Q: The target is Abitram from Dictyostelium discoideum: MRTLIERYYSQYYFIDTTITDPNLTEDQYVNQHTNELAVIGVAPSHPVLQQEISKIEFKENAINNEVSGVRKTGGFKLQSNTILCVITCSNGKEYFLRSCIKGKLLEINKELINNPSLLKTNHATSGFLAIVEPMIKDKFMENPGLIKFEEYHKLRNIPIQKGPVFLKDNTNDED

The starting nanobody, numbered sequentially, is: EVQLVESGGGLVQPGGSLRLSCAASGFTFSEYWMYWVRQAPGKGLEWVSEISPRGGYTKYPDSVKGRFTISRDNAKNTLYLQMNSLRPEDTAVYYCAKGTDSFWSYYGSADMDVRGQGTLVTVSS

The predicted pose of the binder on its target:
């Protein structure tokens, strides 16, 4: 049985094409839900996960983003390389995290502002960066810098590991 | 007006070190991405390094990584390039460049404003 992510998401990774150093792996994940929305976060390879984080700053337009109504009108429009936030580490290093895809910003994870450690402890779950409505939903790989799950793990020489299966014991009925 | 004045070049033996400086004026230095580029005799411009407006993010091509270090002093409006373990192929005129991107508008090194005379670095026995 596949994990919840494997069942409900198509998993992509954003590789910053401006980085040519094979030891600088500032990768982000892009998980496209079956409802077509994309969750953006920090990939397991990202060096920030090994750093002491001092603060996480979001772009002002992302903080002040207004998306209202059932049609989700308005919202900050994004290119794939638009910077959403900057992470400053205690040693002064900065990491720039991007939209990864062209689309409309629906939500940032404002919990990261008050609790930056959440990015490291829960990067694939409650430590996500943003939710984006993609402009290109059917030809998703046309977003520059994206690679698929298997290619990412081969590129970064990371063994494929299943994430935890989050099943509640109180409703296990028909499988 | 934007002015960029490079200095610190000279003749050095292979394996030696030099520190280049770039004095910037005519713009709010601390708001912009800054770059070093070089031009070897008979060749085009080659990107050498970049640094974020606050100095916390730096990037290098493989040809200089581990040997060169870009830094900036925003209080003095000065950009630096520390060059170690110099090789004959590092011989070039070195220029600093102002990016068109500010802190939040960085999309990569699309446009760089190279205005100074440069500073000559010669690595020879």
């Amino acid at each position: 049985m596949r994990t919840l992510i494997e069942r409900y998401y198509s998993q992509y990774y954003f590789i910053d094409t401006t980085i040519t150093d094979p030891n600088l792996t500032e990768d982000q994940y892009v998980n496209q839900h079956t409802n077509e929305l994309a969750v953006i976060g920090v990939a397991p390879s990202h060096p920030v996960l090994q750093q002491e984080i001092s603060k996480i700053e979001f772009k002002e337009n992302a903080i002040n983003n207004e998306v209202s109504g059932v049609r989700k009108t308005g919202g900050f429009k994004l290119q794939s390389n638009t910077i959403l936030c900057v992470i400053t580490c205690s040693n002064g290093k900065e990491y720039f995290l991007r939209s990864c895809i062209k689309g409309k910003l629906l939500e940032i994870n404002k919990e990261l502002i008050n609790n930056p450690s959440l990015l490291k402890t829960n990067h694939a779950t409650s430590g996500f960066l943003a939710i984006v409505e993609p402009m290109i939903k059917d030809k998703f790989m046309e977003n520059p810098g994206l690679i698929k799950f298997e290619e990412y793990h081969k590129l970064r020489n990371i063994p494929i590991q299943k994430g935890p299966v989050f099943l509640k014991d109180n409703t296990n009925d028909e499988d | 007006e934007v002015q960029l004045v490079e200095s610190g070049g000279g003749l050095v033996q292979p394996g030696g070190s030099l520190r280049l400086s770039c004095a910037a004026s005519g713009f709010t230095f601390s708001e912009y991405w800054m770059y070093w580029v070089r031009q070897a005799p008979g060749k085009g411009l080659e990107w050498v390094s970049e640094i974020s407006p606050r100095g916390g993010y730096t990037k290098y091509p493989d040809s200089v990584k581990g040997r060169f270090t870009i830094s900036r002093d925003n209080a003095k409006n000065t950009l630096y390039l520390q060059m170690n373990s110099l090789r004959p192929e590092d011989t070039a005129v070195y220029y600093c460049a102002k990016g068109t991107d500010s802190f939040w508008s960085y999309y990569g090194s699309a446009d760089m404003d190279v205005r100074g005379q440069g500073t000559l670095v010669t690595v020879s026995s």

A: All structures and binding effects here are predicted from computer-generated interfaces, not measured.

Q: Is binding preserved with the binder substitutions Gly55 to Tyr and Tyr107 to Arg?

A: No, it is predicted to fall sharply. Gly55 in CDR2 only grazes target Glu94, while Tyr107 in CDR3 rests against target Asn81 and Thr82, with a backbone hydrogen bond to Asn81. The variant has no reliable placement, and neither substitution can be blamed alone.

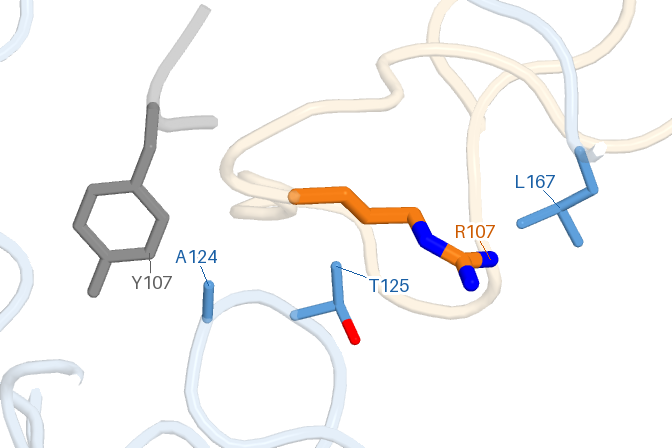
Tyr107 to Arg, with the old side chain gray, the new one orange, and target Ala124, Thr125 and Leu167 blue. These views use one predicted model apiece and draw its polar contacts as dashes; some don't hold up in repeat predictions, and the text doesn't count them.

Q: Would I regret ordering Trp104 to Glu, Ser105 to Thr and Ala110 to Tyr, all in CDR3?

A: Probably; predicted binding gets worse. Of these, only Trp104 has steady contacts, lying against target Glu57, Phe58, Lys59, Ile83, Cys85 and Val86. The new pose is uncertain, but leaving that largely hydrophobic patch uncovered is a plausible cost.

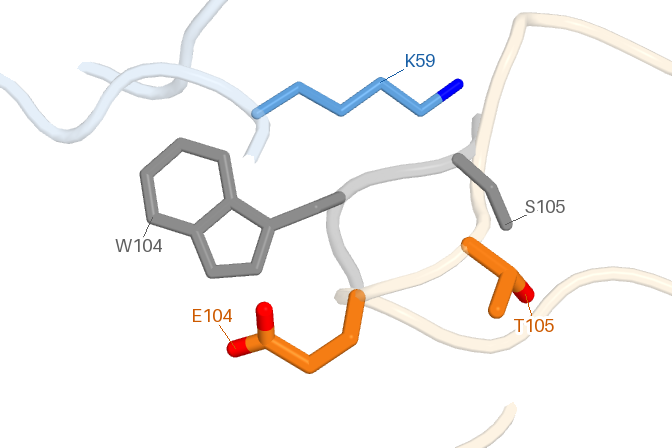
Trp104 to Glu and Ser105 to Thr, with target Lys59.

Q: Does Ser105 to Asp make a tighter or looser binder?

A: Neither; predicted affinity is about the same. Asp105 gains a salt bridge to target Lys59, but losses elsewhere, including the bridge from binder Lys65 to target Asp21, may offset it. The starting sequence remains the working design.

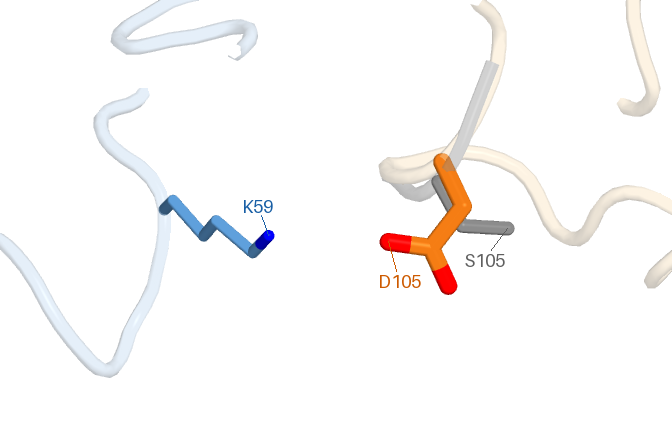
Ser105 to Asp, with target Lys59.

Q: Do Trp104 to Leu, Ser105 to Asp and Ala110 to Ser improve binding, or are they a liability?

A: They are a large predicted liability, leaving no dependable pose. Asp105 alone is neutral, so suspicion falls on the others, especially leucine, which offers less surface than tryptophan's double ring.

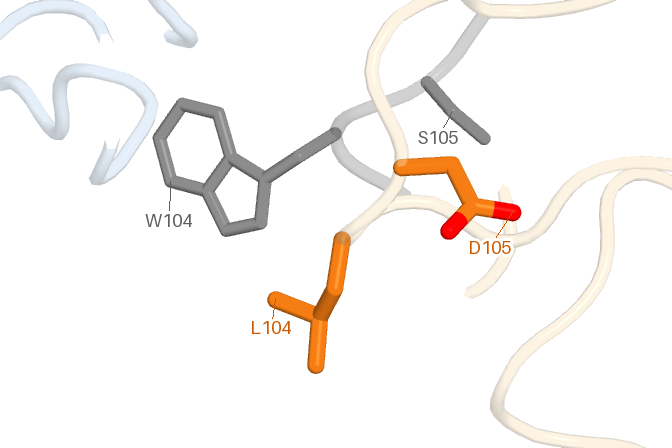
Trp104 to Leu and Ser105 to Asp.

Q: How would Trp104 to Leu with Ala110 to Tyr change the interaction?

A: It would be expected to weaken it greatly, and the binder's placement is unresolved. Ala110 has no steady contact to lose, which again suggests the missing tryptophan, though this step doesn't isolate it.

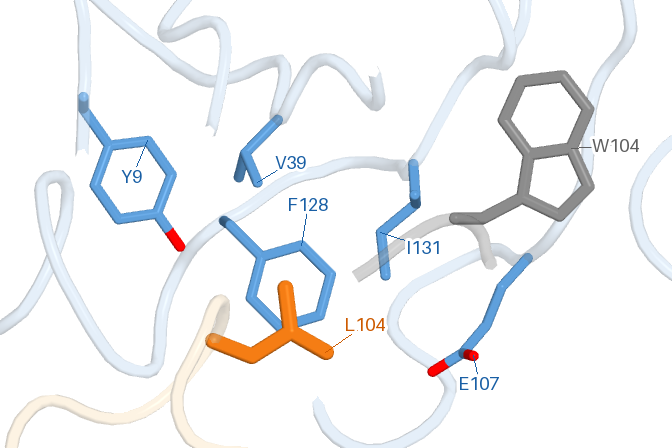
Trp104 to Leu, with target Tyr9, Val39 and Phe128.

Q: Is binding preserved with Tyr106 to Thr?

A: Preserved and slightly improved, in the prediction. This CDR3 tyrosine leans on target Arg98 and makes a backbone hydrogen bond to it; the smaller threonine sits against target Asn81 instead. Binder Lys59 gains a salt bridge to target Asp16, while binder Lys65 loses its own, so the benefit may be indirect. Thr106 joins the working design.

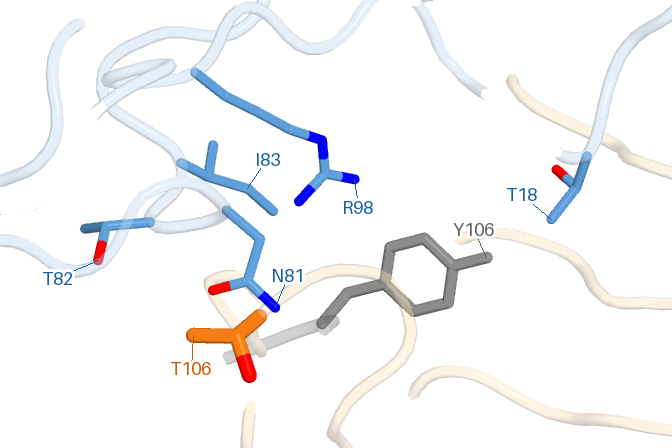
Tyr106 to Thr, with target Asn81 and Arg98.

Q: Would I regret ordering Trp104 to Glu, Thr106 to Asp and Ala110 to Tyr?

A: Probably; computed binding gets far worse, with no trustworthy pose. Acids replace both the ring on the hydrophobic patch and the threonine against target Asn81, and burying charges there may be costly.

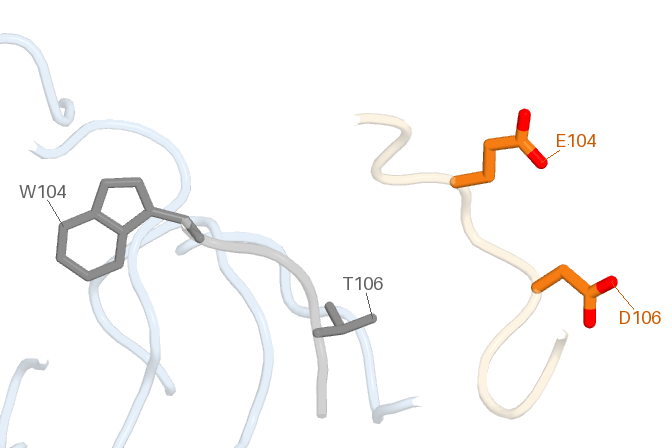
Trp104 to Glu and Thr106 to Asp.

Q: Relative to the working design, is Tyr57 to His with Trp104 to Lys tighter or looser?

A: Much looser, as modelled. Tyr57 in CDR2 hydrogen-bonds to target Glu26 and lies against target Glu94 and Phe96. Two well-packed aromatics change at once, and without a settled pose their shares are unclear.

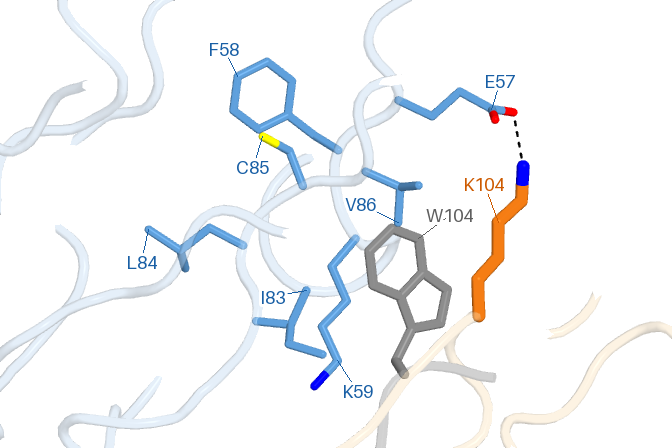
Trp104 to Lys, with target Phe58, Lys59 and Ile83.

Q: Do binder Ser52 to Asn, Tyr57 to Asn, Lys59 to Arg and Thr106 to Tyr help, or are they a liability?

A: They are a large predicted liability. In the working design, Ser52 hydrogen-bonds to target Glu94, Ser52 and Tyr57 touch target Phe96, and binder Lys59 meets target Asp16 and Ile19. The variant cannot be placed reliably. Tyr106 is only slightly worse than threonine on its own, so the CDR2 substitutions probably cost most.

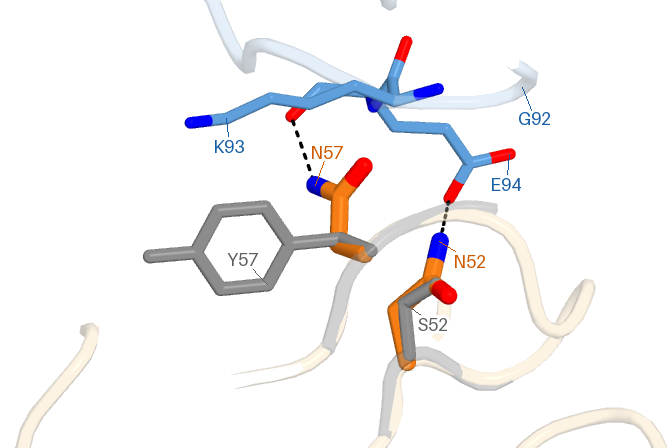
Tyr57 to Asn and Ser52 to Asn, with target Gly92, Lys93 and Glu94.

Q: How would Glu31 to Lys, Thr100 to Ser, Ser102 to Phe, Phe103 to Trp and Trp104 to Glu change the interaction?

A: They would strengthen it, by the prediction. The CDR3 aromatic contacts shift back one position. Phe102, where serine has no steady contact, takes over target Val86 and Phe96 from Phe103. Trp103 covers target Phe58, Lys59, Ile83 and Cys85, while Glu104 forms a salt bridge with target Lys59.

Glutamate thus seems acceptable at 104 when another ring covers the patch. Positions 31 in CDR1 and 100 in CDR3 have no steady contacts before or after. All five substitutions are kept, and none earns the credit alone.

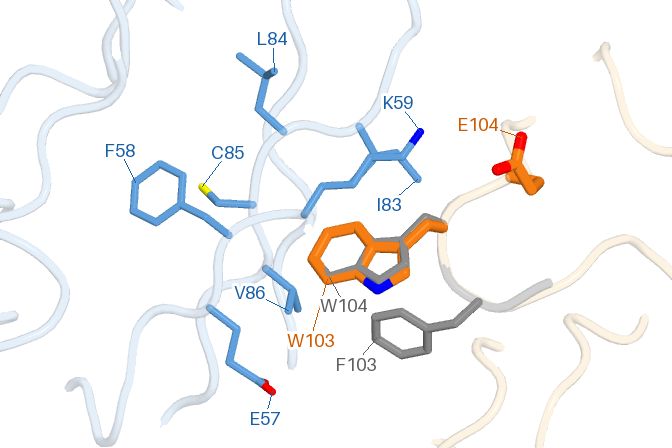
Phe103 to Trp and Trp104 to Glu, with target Phe58, Lys59, Ile83 and Cys85.

Q: Is binding preserved with Ser105 to Tyr and Tyr107 to Trp?

A: No, predicted binding is reduced. Both old residues only brush the target, whereas Tyr105 meets target Ile83 and Arg98, and Trp107 meets target Phe14, Asp16, Asn81 and Arg98. However, binder Arg54 loses its salt bridge to target Glu94, and Tyr57 loses hold of target Glu26. Extra CDR3 bulk may unseat CDR2.

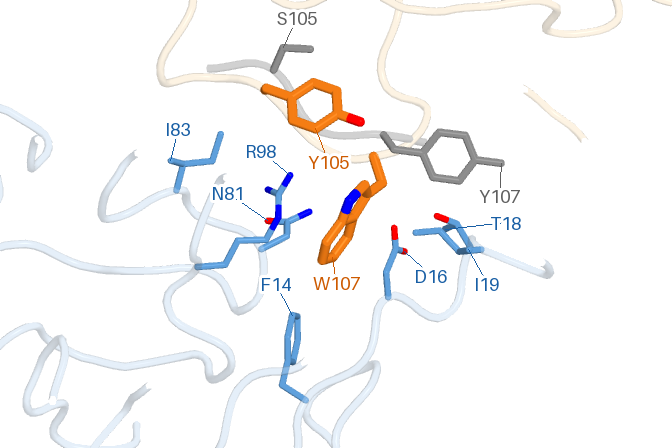
Ser105 to Tyr and Tyr107 to Trp, with target Phe14, Ile83 and Arg98.

Q: Would I regret ordering Trp33 to Val with Phe102 to Lys?

A: Probably; modelled binding gets far worse, and no clear pose emerges. Trp33 in CDR1 and Phe102 both press on target Phe96, and a small valine and a charged lysine are likely poor replacements around that ring.

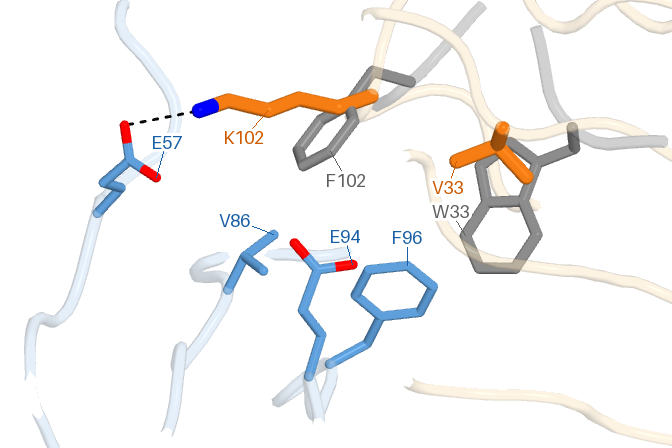
Trp33 to Val and Phe102 to Lys, with target Val86 and Phe96.

Q: Is the Lys65 to Tyr variant tighter or looser?

A: Tighter, as predicted. This framework position trades a salt bridge with target Asp21, present again in the working design, for packing against target Leu24. Covering a leucine may be worth more than a charge pair that competes with water. Tyr65 is carried forward.

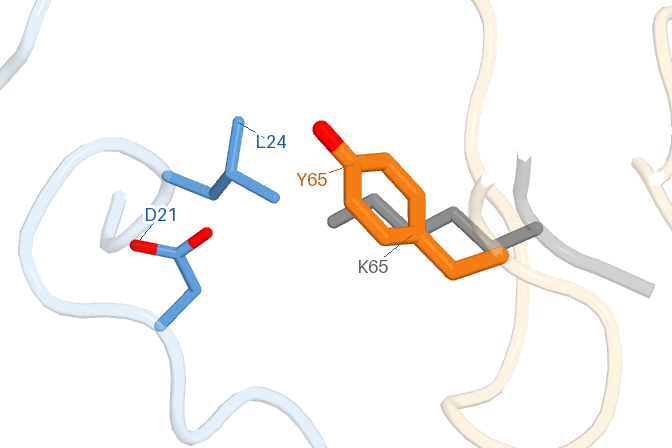
Lys65 to Tyr, with target Asp21 and Leu24.

Q: Does Tyr65 to Lys with Tyr107 to Trp improve binding, or is it a liability?

A: It's a slight predicted liability. Lys65 exchanges target Leu24 for Asp21 again. Trp107 touches target Asp16, Thr18, Asn81 and Arg98, but the hydrogen bonds from binder Tyr107 and Ser105 to that arginine disappear. Undoing Tyr65 could explain the drop, so Trp107's own effect is unclear.

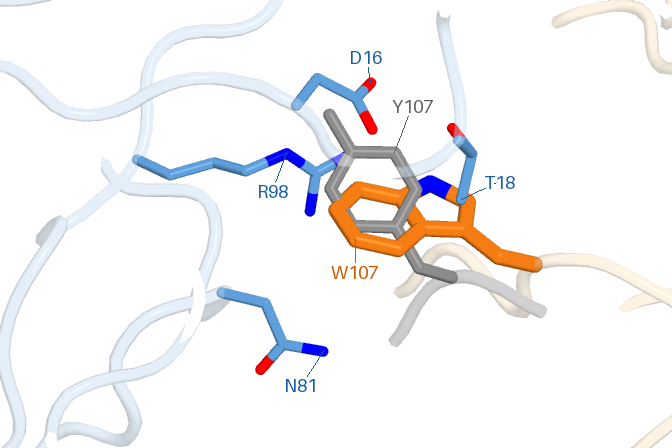
Tyr107 to Trp, with target Asp16, Thr18, Asn81 and Arg98.

Q: How would Arg54 to Asn change the interaction?

A: It would be expected to weaken it. Although close to target Lys55, this CDR2 arginine forms salt bridges with target Glu57 and Glu94. The shorter, neutral asparagine makes only a hydrogen bond to Glu94, suggesting that reach and charge matter here.

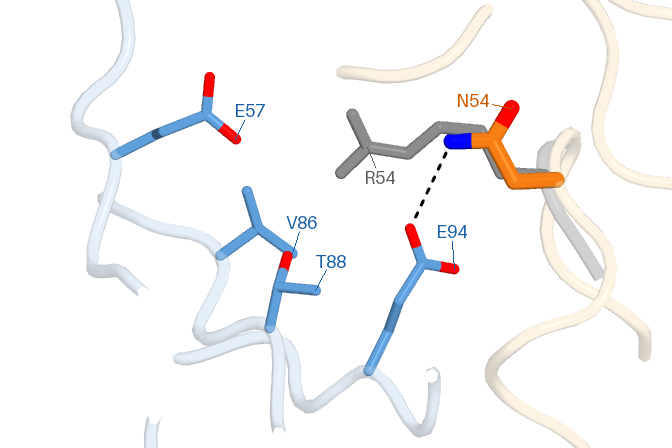
Arg54 to Asn, with target Glu57 and Glu94.

Q: Is binding preserved with Asp62 to Asn?

A: Preserved and improved, by the prediction, so Asn62 is kept. Framework Asp62 hydrogen-bonds to target Thr20, whereas asparagine only skims target Ile19, Thr20 and Asp21. Those contacts don't explain the gain, though removing a negative charge near Asp21 might.

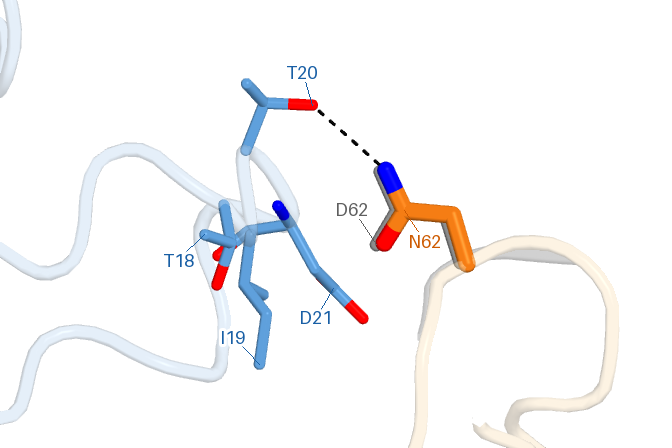
Asp62 to Asn, with target Ile19, Thr20 and Asp21.

Q: Which design is best overall?

A: This one, with a confidently modelled interface and far better predicted binding than the start: EVQLVESGGGLVQPGGSLRLSCAASGFTFSKYWMYWVRQAPGKGLEWVSEISPRGGYTKYPNSVYGRFTISRDNAKNTLYLQMNSLRPEDTAVYYCAKGSDFWESTYGSADMDVRGQGTLVTVSS

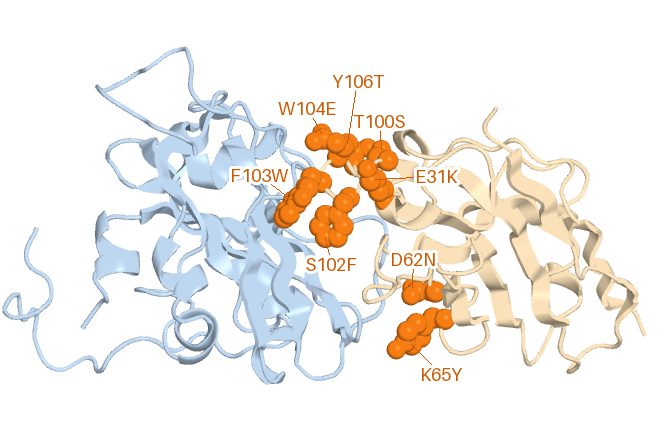
The final complex, target pale blue and binder pale orange, with side chains that differ from the start as orange spheres.

Q: What does this target want from a binder?

A: The predictions favor aromatic cover for its hydrophobic strand residues: binder Trp33, Tyr57 and Phe102 around target Phe96, and Trp103 over target Phe58, Ile83 and Cys85. Around these they favor complementary charges, with binder Arg54 at target Glu57 and Glu94, binder Lys59 at target Asp16, and binder Glu104 at target Lys59. The binder's small Ser52 and Gly56 add hydrogen bonds to target Glu94.

They also prefer binder Asn62, Tyr65 and, slightly, Thr106, although Tyr65's contact with target Leu24 is not evident in the final model. They disfavor removing an aromatic without replacing its coverage, neutralizing Arg54, and enlarging positions 105 and 107 together at the expense of CDR2's contacts.